The target is a cold-shock protein from Phascolarctobacterium, or possibly one domain of it.

Target sequence: MVIVGKVKWFDPNRGFGFIEHGGKGKDVFVHFSAIQNITGYRALHDGQHVCYQIVRGKNGPMAINVTPLSFIRA

The binder is a 119-residue nanobody (VHH), starting from this sequence: EVQLLESGGGLVQPGGSLRLSCAASGRSFRIYPMAWFRQAPGKERELVSEIIIDGTTNYADSVKGRFTISRDNSKNTLYLQMNSLKPEDTAVYYCNAIAIVNNVVRQYWGQGTLVTVSS

The site combines target strand residues V4, H49, C51, T67 and P68 with target loop residues V2, I38, T39, L69, S70, F71 and I72. Numbering runs sequentially along each chain and follows no antibody scheme. None of these binders has been made or tested, so all structures and binding effects are predictions. Each mutant carries substitutions in the binder and is compared with the working design, the best one so far.

Binder N58, in CDR2, lies against target I72. Would you expect N58G to improve, impair or maintain binding?

It likely impairs binding, and the mutant has no reliable modelled pose. Glycine removes the side chain that meets target I72 and loosens the backbone, either of which could explain the loss.

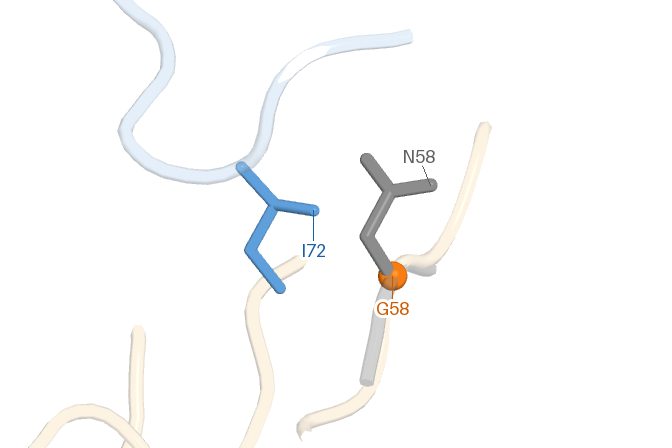
N58G is shown near target I72, with the old side chain in gray, the new residue in orange and the target in blue. In every panel, a dashed line is a polar contact in that particular model; the text counts only contacts that most of the models share.

Binder I98, in CDR3, touches target L69 and F71. Should you prioritize I98N when choosing binders to make?

No, predicted binding falls. The new contacts are uncertain, but a polar amide is probably a poor replacement for a hydrocarbon beside two hydrophobic side chains.

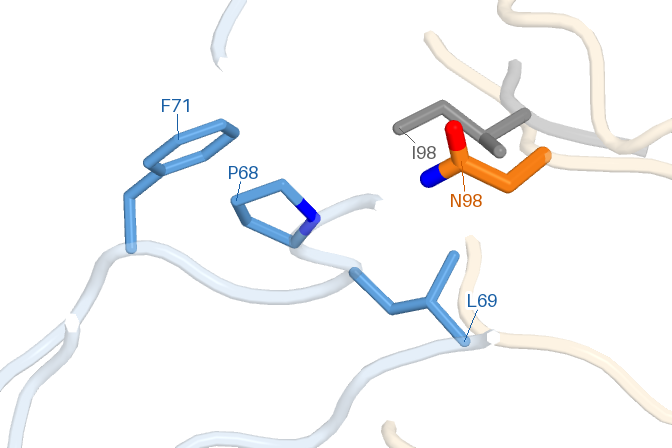
I98N is shown with target P68, L69 and F71.

Binder P33, in CDR1, rests on target L69. Is P33R neutral as far as binding goes?

No, it is predicted to be detrimental, so the starting sequence remains the working design. No dependable pose emerges. Arginine may be too long and too highly charged for this spot against a leucine.

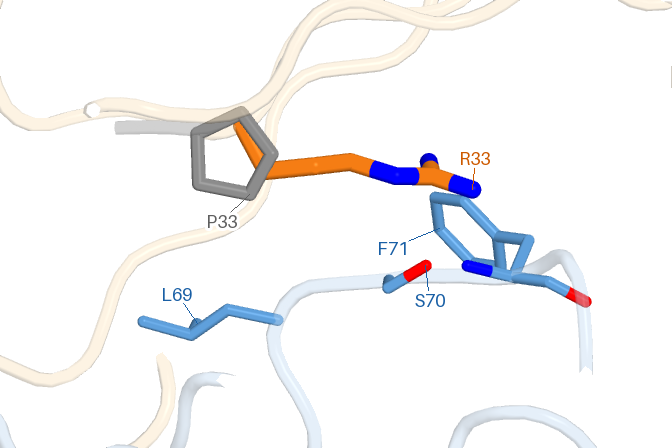
P33R is laid onto the earlier design's pose beside target L69, S70 and F71.

Binder Y32 touches target V4 and L69, binder P33 touches target L69, and N96 in CDR3 meets target F71. Do Y32L, P33V and N96Y together weaken the interaction?

No, the modelled interaction tightens, and this mutant becomes the working design. L32 contacts target C51 and L69, V33 keeps target L69, and Y96 spans target I38 and F71. Binder I53 gains target V4, and binder W109 gains target I38. Binder E50 trades its hydrogen bond to target S70 for one to the backbone of target I72, while binder A35 and F37 leave target F71. Better hydrophobic packing may be responsible, but no single substitution can take the credit.

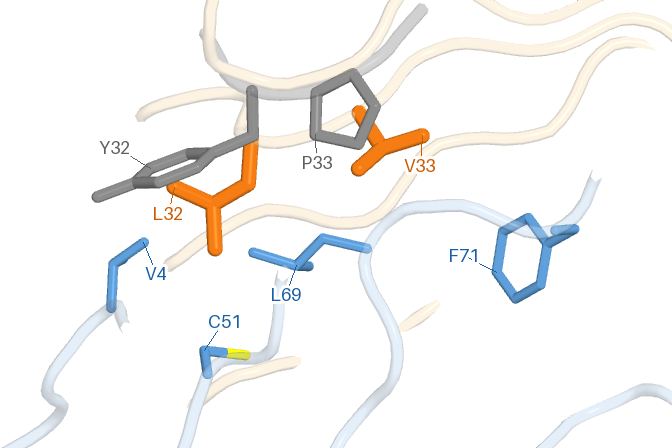
Y32L and P33V are shown with target V4, C51, L69 and F71.

Binder N58 meets target I72. In CDR3, I98 now touches target T67, L69 and F71, and V105 touches target V2, C51 and T67. Do N58F, I98L and V105Y improve, impair or maintain binding?

They likely impair it severely, and the binder cannot be placed with confidence. Two new aromatic rings may crowd the interface, although the three effects cannot be separated.

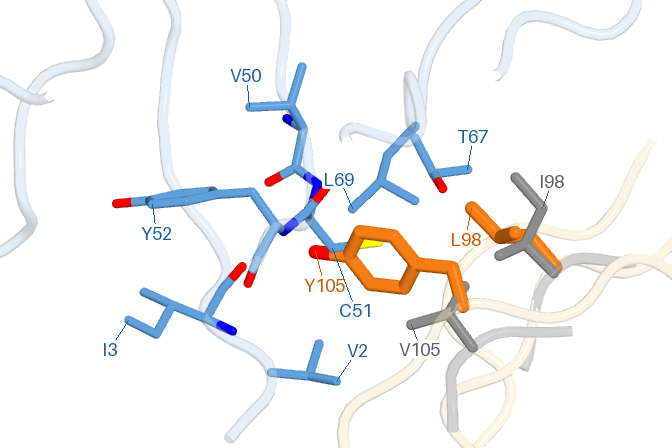
V105Y and I98L are laid onto the earlier design's pose beside target V2, I3, V50, C51, Y52, T67 and L69.

Binder L32 sits against target C51 and L69, while Y59 in CDR2 only grazes target I72 and N103 in CDR3 grazes target V2. Does a mutant with L32D, Y59D and N103S deserve priority?

No, predicted binding falls sharply, and the pose is unresolved. Placing a carboxylate in the hydrophobic contact at position 32 is a plausible cause, though this mutant does not isolate it.

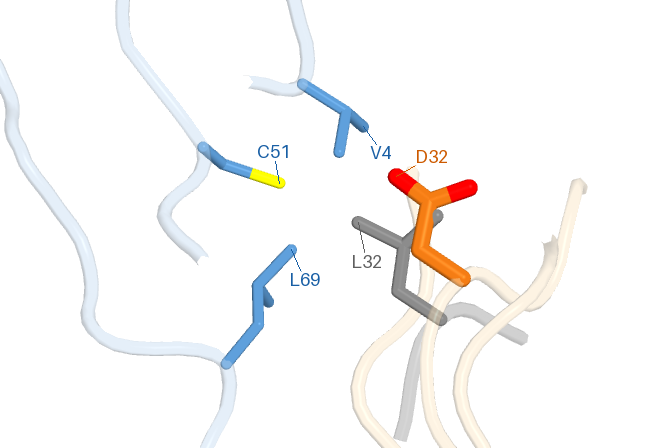
L32D is shown with target V4, C51 and L69.

Binder Y96 contacts target I38 and F71, binder I98 contacts target T67, L69 and F71, and binder N103 brushes target V2. Is the CDR3 combination Y96F, I98L and N103T neutral?

No, it is computed to be detrimental. F96 keeps only target F71, L98 exchanges target L69 for I38, and T103 still brushes target V2. Binder Q107 replaces W109 against target I38. Reduced packing on target L69 may matter, but any of these conservative substitutions could contribute.

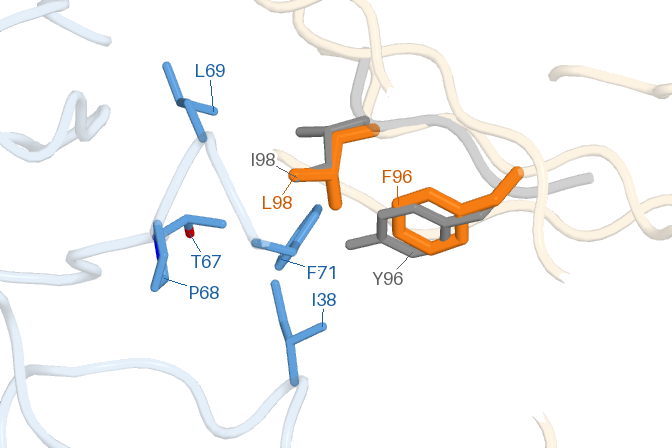
I98L and Y96F are shown with target I38, T67, P68, L69 and F71.

Binder Y59 makes only glancing contact with target I72. Does Y59L weaken the interaction?

No, the predicted interaction is essentially unaffected, and the working design keeps Y59. Leucine touches target I72 just as lightly, suggesting that the ring contributes little here.

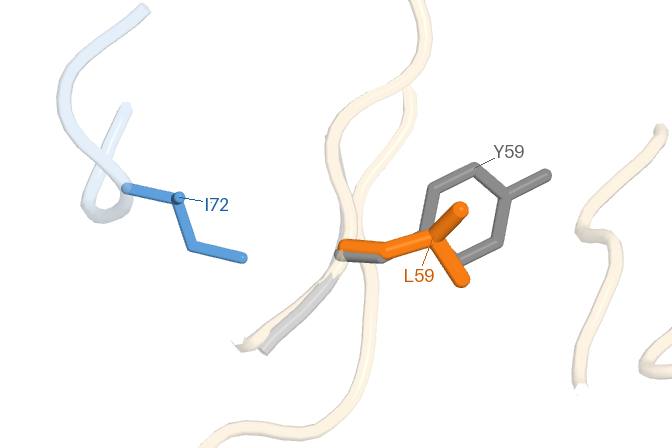
Y59L is shown with target I72.

Binder Y96 lies against target I38 and F71. Would you expect Y96R to improve, impair or maintain binding?

It likely improves binding greatly, and R96 joins the working design. Yet the arginine only skims target T39 and F71, and binder W109 loses target I38. The gains appear in CDR2, where I52 and T56 now touch target H49 and D54 forms a hydrogen bond to it. Arginine's own contacts do not explain the result, though it may let the binder settle differently on the site.

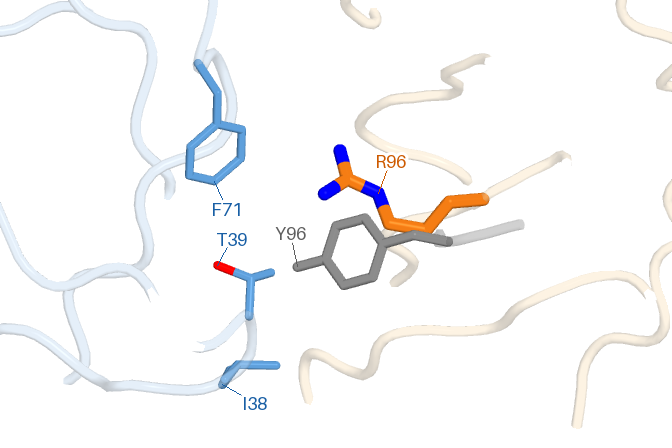
Y96R is shown with target I38, T39 and F71.

In CDR2, I53 touches target V4 and N58 touches target I72, while I100 in CDR3 meets target V2. Should you prioritize the combination I53R, N58I and I100T?

No, expected binding drops steeply, with no trustworthy pose. Two hydrophobic partners of target valines become charged or polar, which may be costly, and losing N58 could add to the damage.

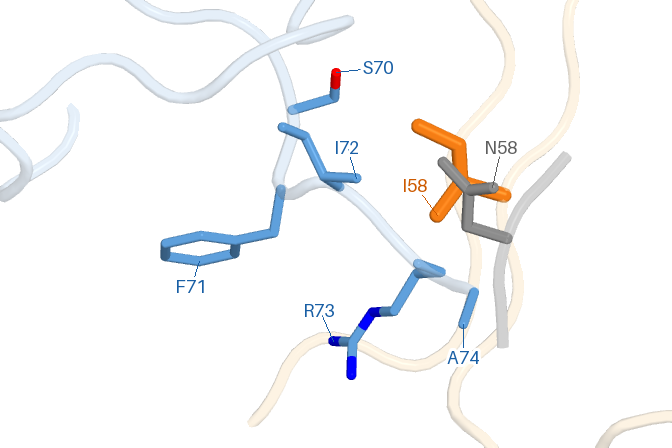
N58I is shown with target S70, F71, I72, R73 and A74.

Binder Y59 still just reaches target I72. Is Y59M a neutral change?

Yes, it is predicted to be neutral, and it is not carried forward. Methionine makes the same marginal contact as tyrosine and leucine, as would fit a position at the rim of the interface.

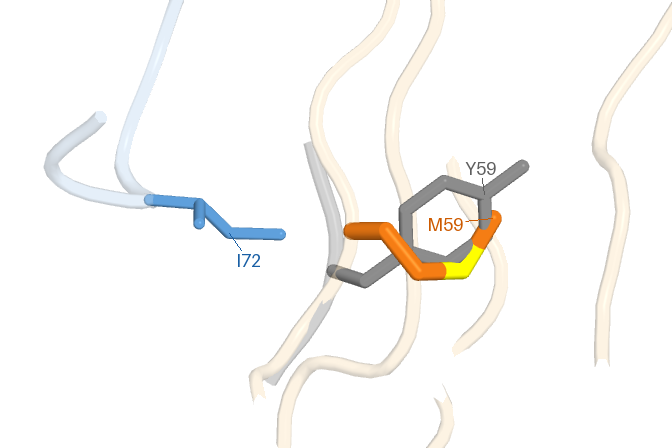
Y59M is shown with target I72.

Binder V33, I53 and N58 touch target L69, V4 and I72, respectively. Do V33F, I53W and N58L weaken the interaction?

Yes, the predicted interaction is far weaker, and no reliable arrangement is found. All three new side chains are hydrophobic, so that property alone seems insufficient. The two large rings may simply not fit.

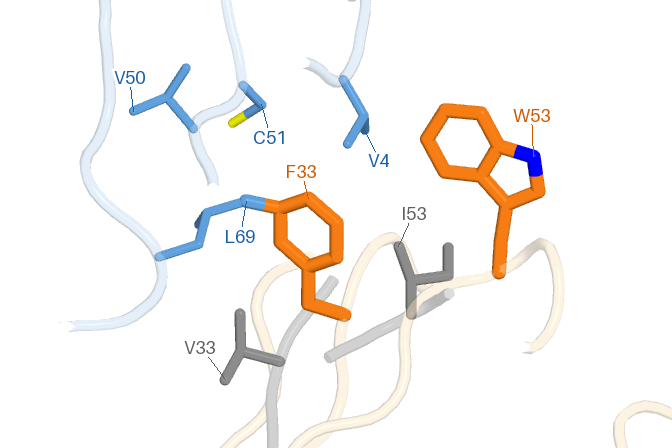
V33F and I53W are shown with target V4, V50, C51 and L69.

Binder E50, in CDR2, touches target S70 and I72 and forms hydrogen bonds to the backbone of target F71 and I72. Binder I52 meets target H49 and S70, and binder I98 meets target L69. Do E50H, I52T and I98K improve, impair or maintain binding?

They likely impair it greatly, leaving the pose uncertain. Histidine probably cannot reproduce the carboxylate's hydrogen bonds, threonine offers less nonpolar surface, and lysine brings charge next to a leucine. The share of each is unknown.

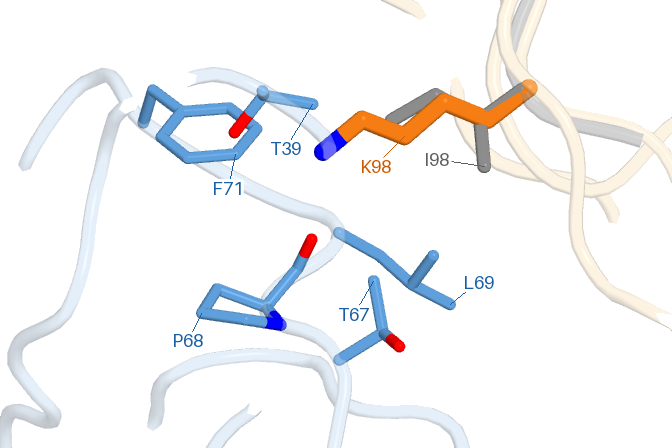
I98K is laid onto the earlier design's pose beside target T39, T67, P68, L69 and F71.

Binder N103 has no consistent target contact in the working design. Should you prioritize N103W?

There is no particular reason to, as predicted binding is about the same, and N103 stays. Tryptophan also finds no lasting partner, so its extra surface probably goes unused.

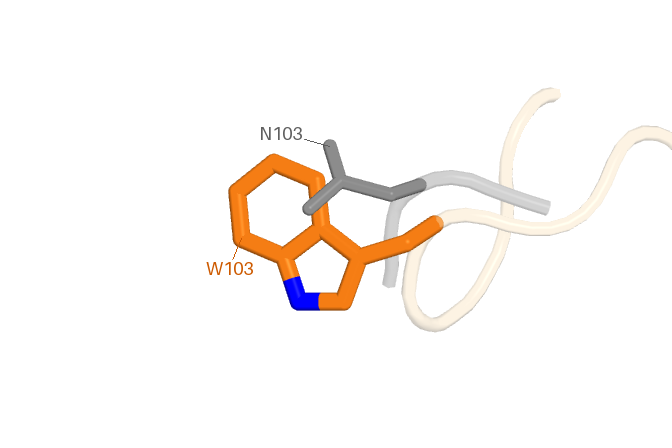
N103W is shown with no target residue close enough to draw.

Binder I52 lies against target H49 and S70. Is I52P neutral for binding?

No, it is predicted to be highly detrimental, and the complex cannot be modelled with confidence. Proline restricts the backbone and lacks an amide hydrogen, so it may distort CDR2 as well as remove the isoleucine's packing.

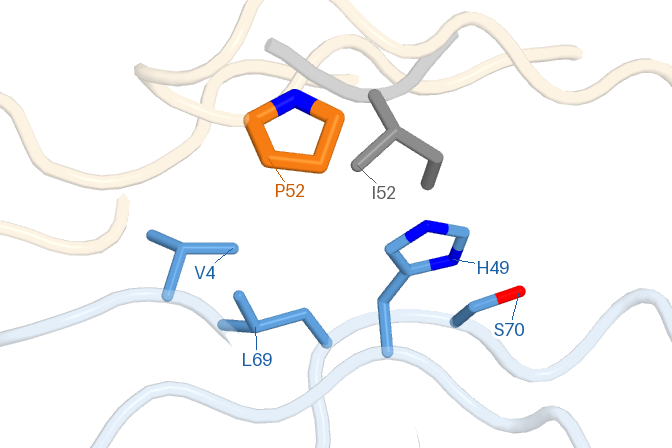
I52P is shown with target V4, H49, L69 and S70.

Binder L32 contacts target C51 and L69. Does L32D on its own weaken the interaction?

Yes, it greatly weakens the modelled interaction. D32 touches target V4 and C51 but leaves target L69. Binder E50 loses both backbone hydrogen bonds and its packing against target I72, while binder R30 gains a hydrogen bond to the backbone of target V2. A charge on this nonpolar patch seems to unsettle the interface well beyond the substituted residue.

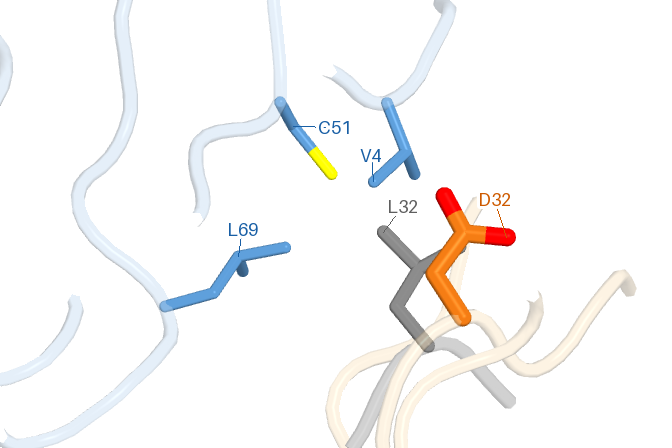
L32D is shown with target V4, C51 and L69.

Binder V33 rests on target L69. Would you expect V33A to improve, impair or maintain binding?

It likely improves binding, and A33 enters the working design. Alanine keeps the contact with target L69, while binder E50 and I98 both gain packing against target F71. A smaller side chain may allow a closer fit, consistent with the poor predictions for the mutants carrying arginine or phenylalanine here.

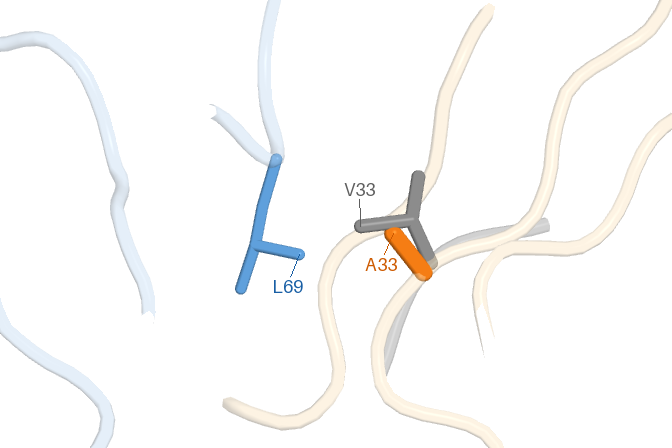
V33A is shown with target L69.

The best design overall carries Y32L, P33A and N96R relative to the start. It is predicted to bind far better than the starting nanobody, and its interface is modelled with confidence.

Final sequence: EVQLLESGGGLVQPGGSLRLSCAASGRSFRILAMAWFRQAPGKERELVSEIIIDGTTNYADSVKGRFTISRDNSKNTLYLQMNSLKPEDTAVYYCRAIAIVNNVVRQYWGQGTLVTVSS

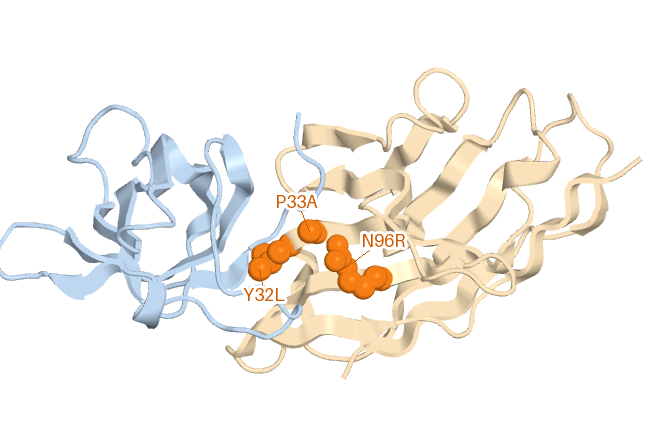
The whole final complex is shown with the target in pale blue, the binder in pale orange and the side chains that differ from the start as orange spheres.

The predictions favor a binder that covers the target's L69 to I72 loop with closely fitting, mostly nonpolar side chains. In CDR1, that means leucine at 32 against target C51 and L69, and a small alanine at 33. Binder I98 meets target T39, L69 and F71, and framework L47 covers target F71 and I72. Binder I53, I100 and V105 extend the nonpolar contact to target V4, V2 and C51, respectively, although none is substituted alone.

The favored CDR2 adds polar contacts. E50 forms hydrogen bonds to the target loop's backbone, D54 forms one to target H49, and N58 lies against target I72, while I52 bridges target H49, L69 and S70. At binder position 96, the predictions strongly prefer arginine to tyrosine, apparently through an indirect effect. Binder positions 59 and 103 tolerate the single substitutions tried but gain nothing from them.

The predictions argue against aspartate at binder position 32, arginine at 33, proline at 52, glycine at 58 and asparagine at 98. They also disfavor large aromatic residues at 33, 53, 58 and 105, with less certainty because those appear only in combinations.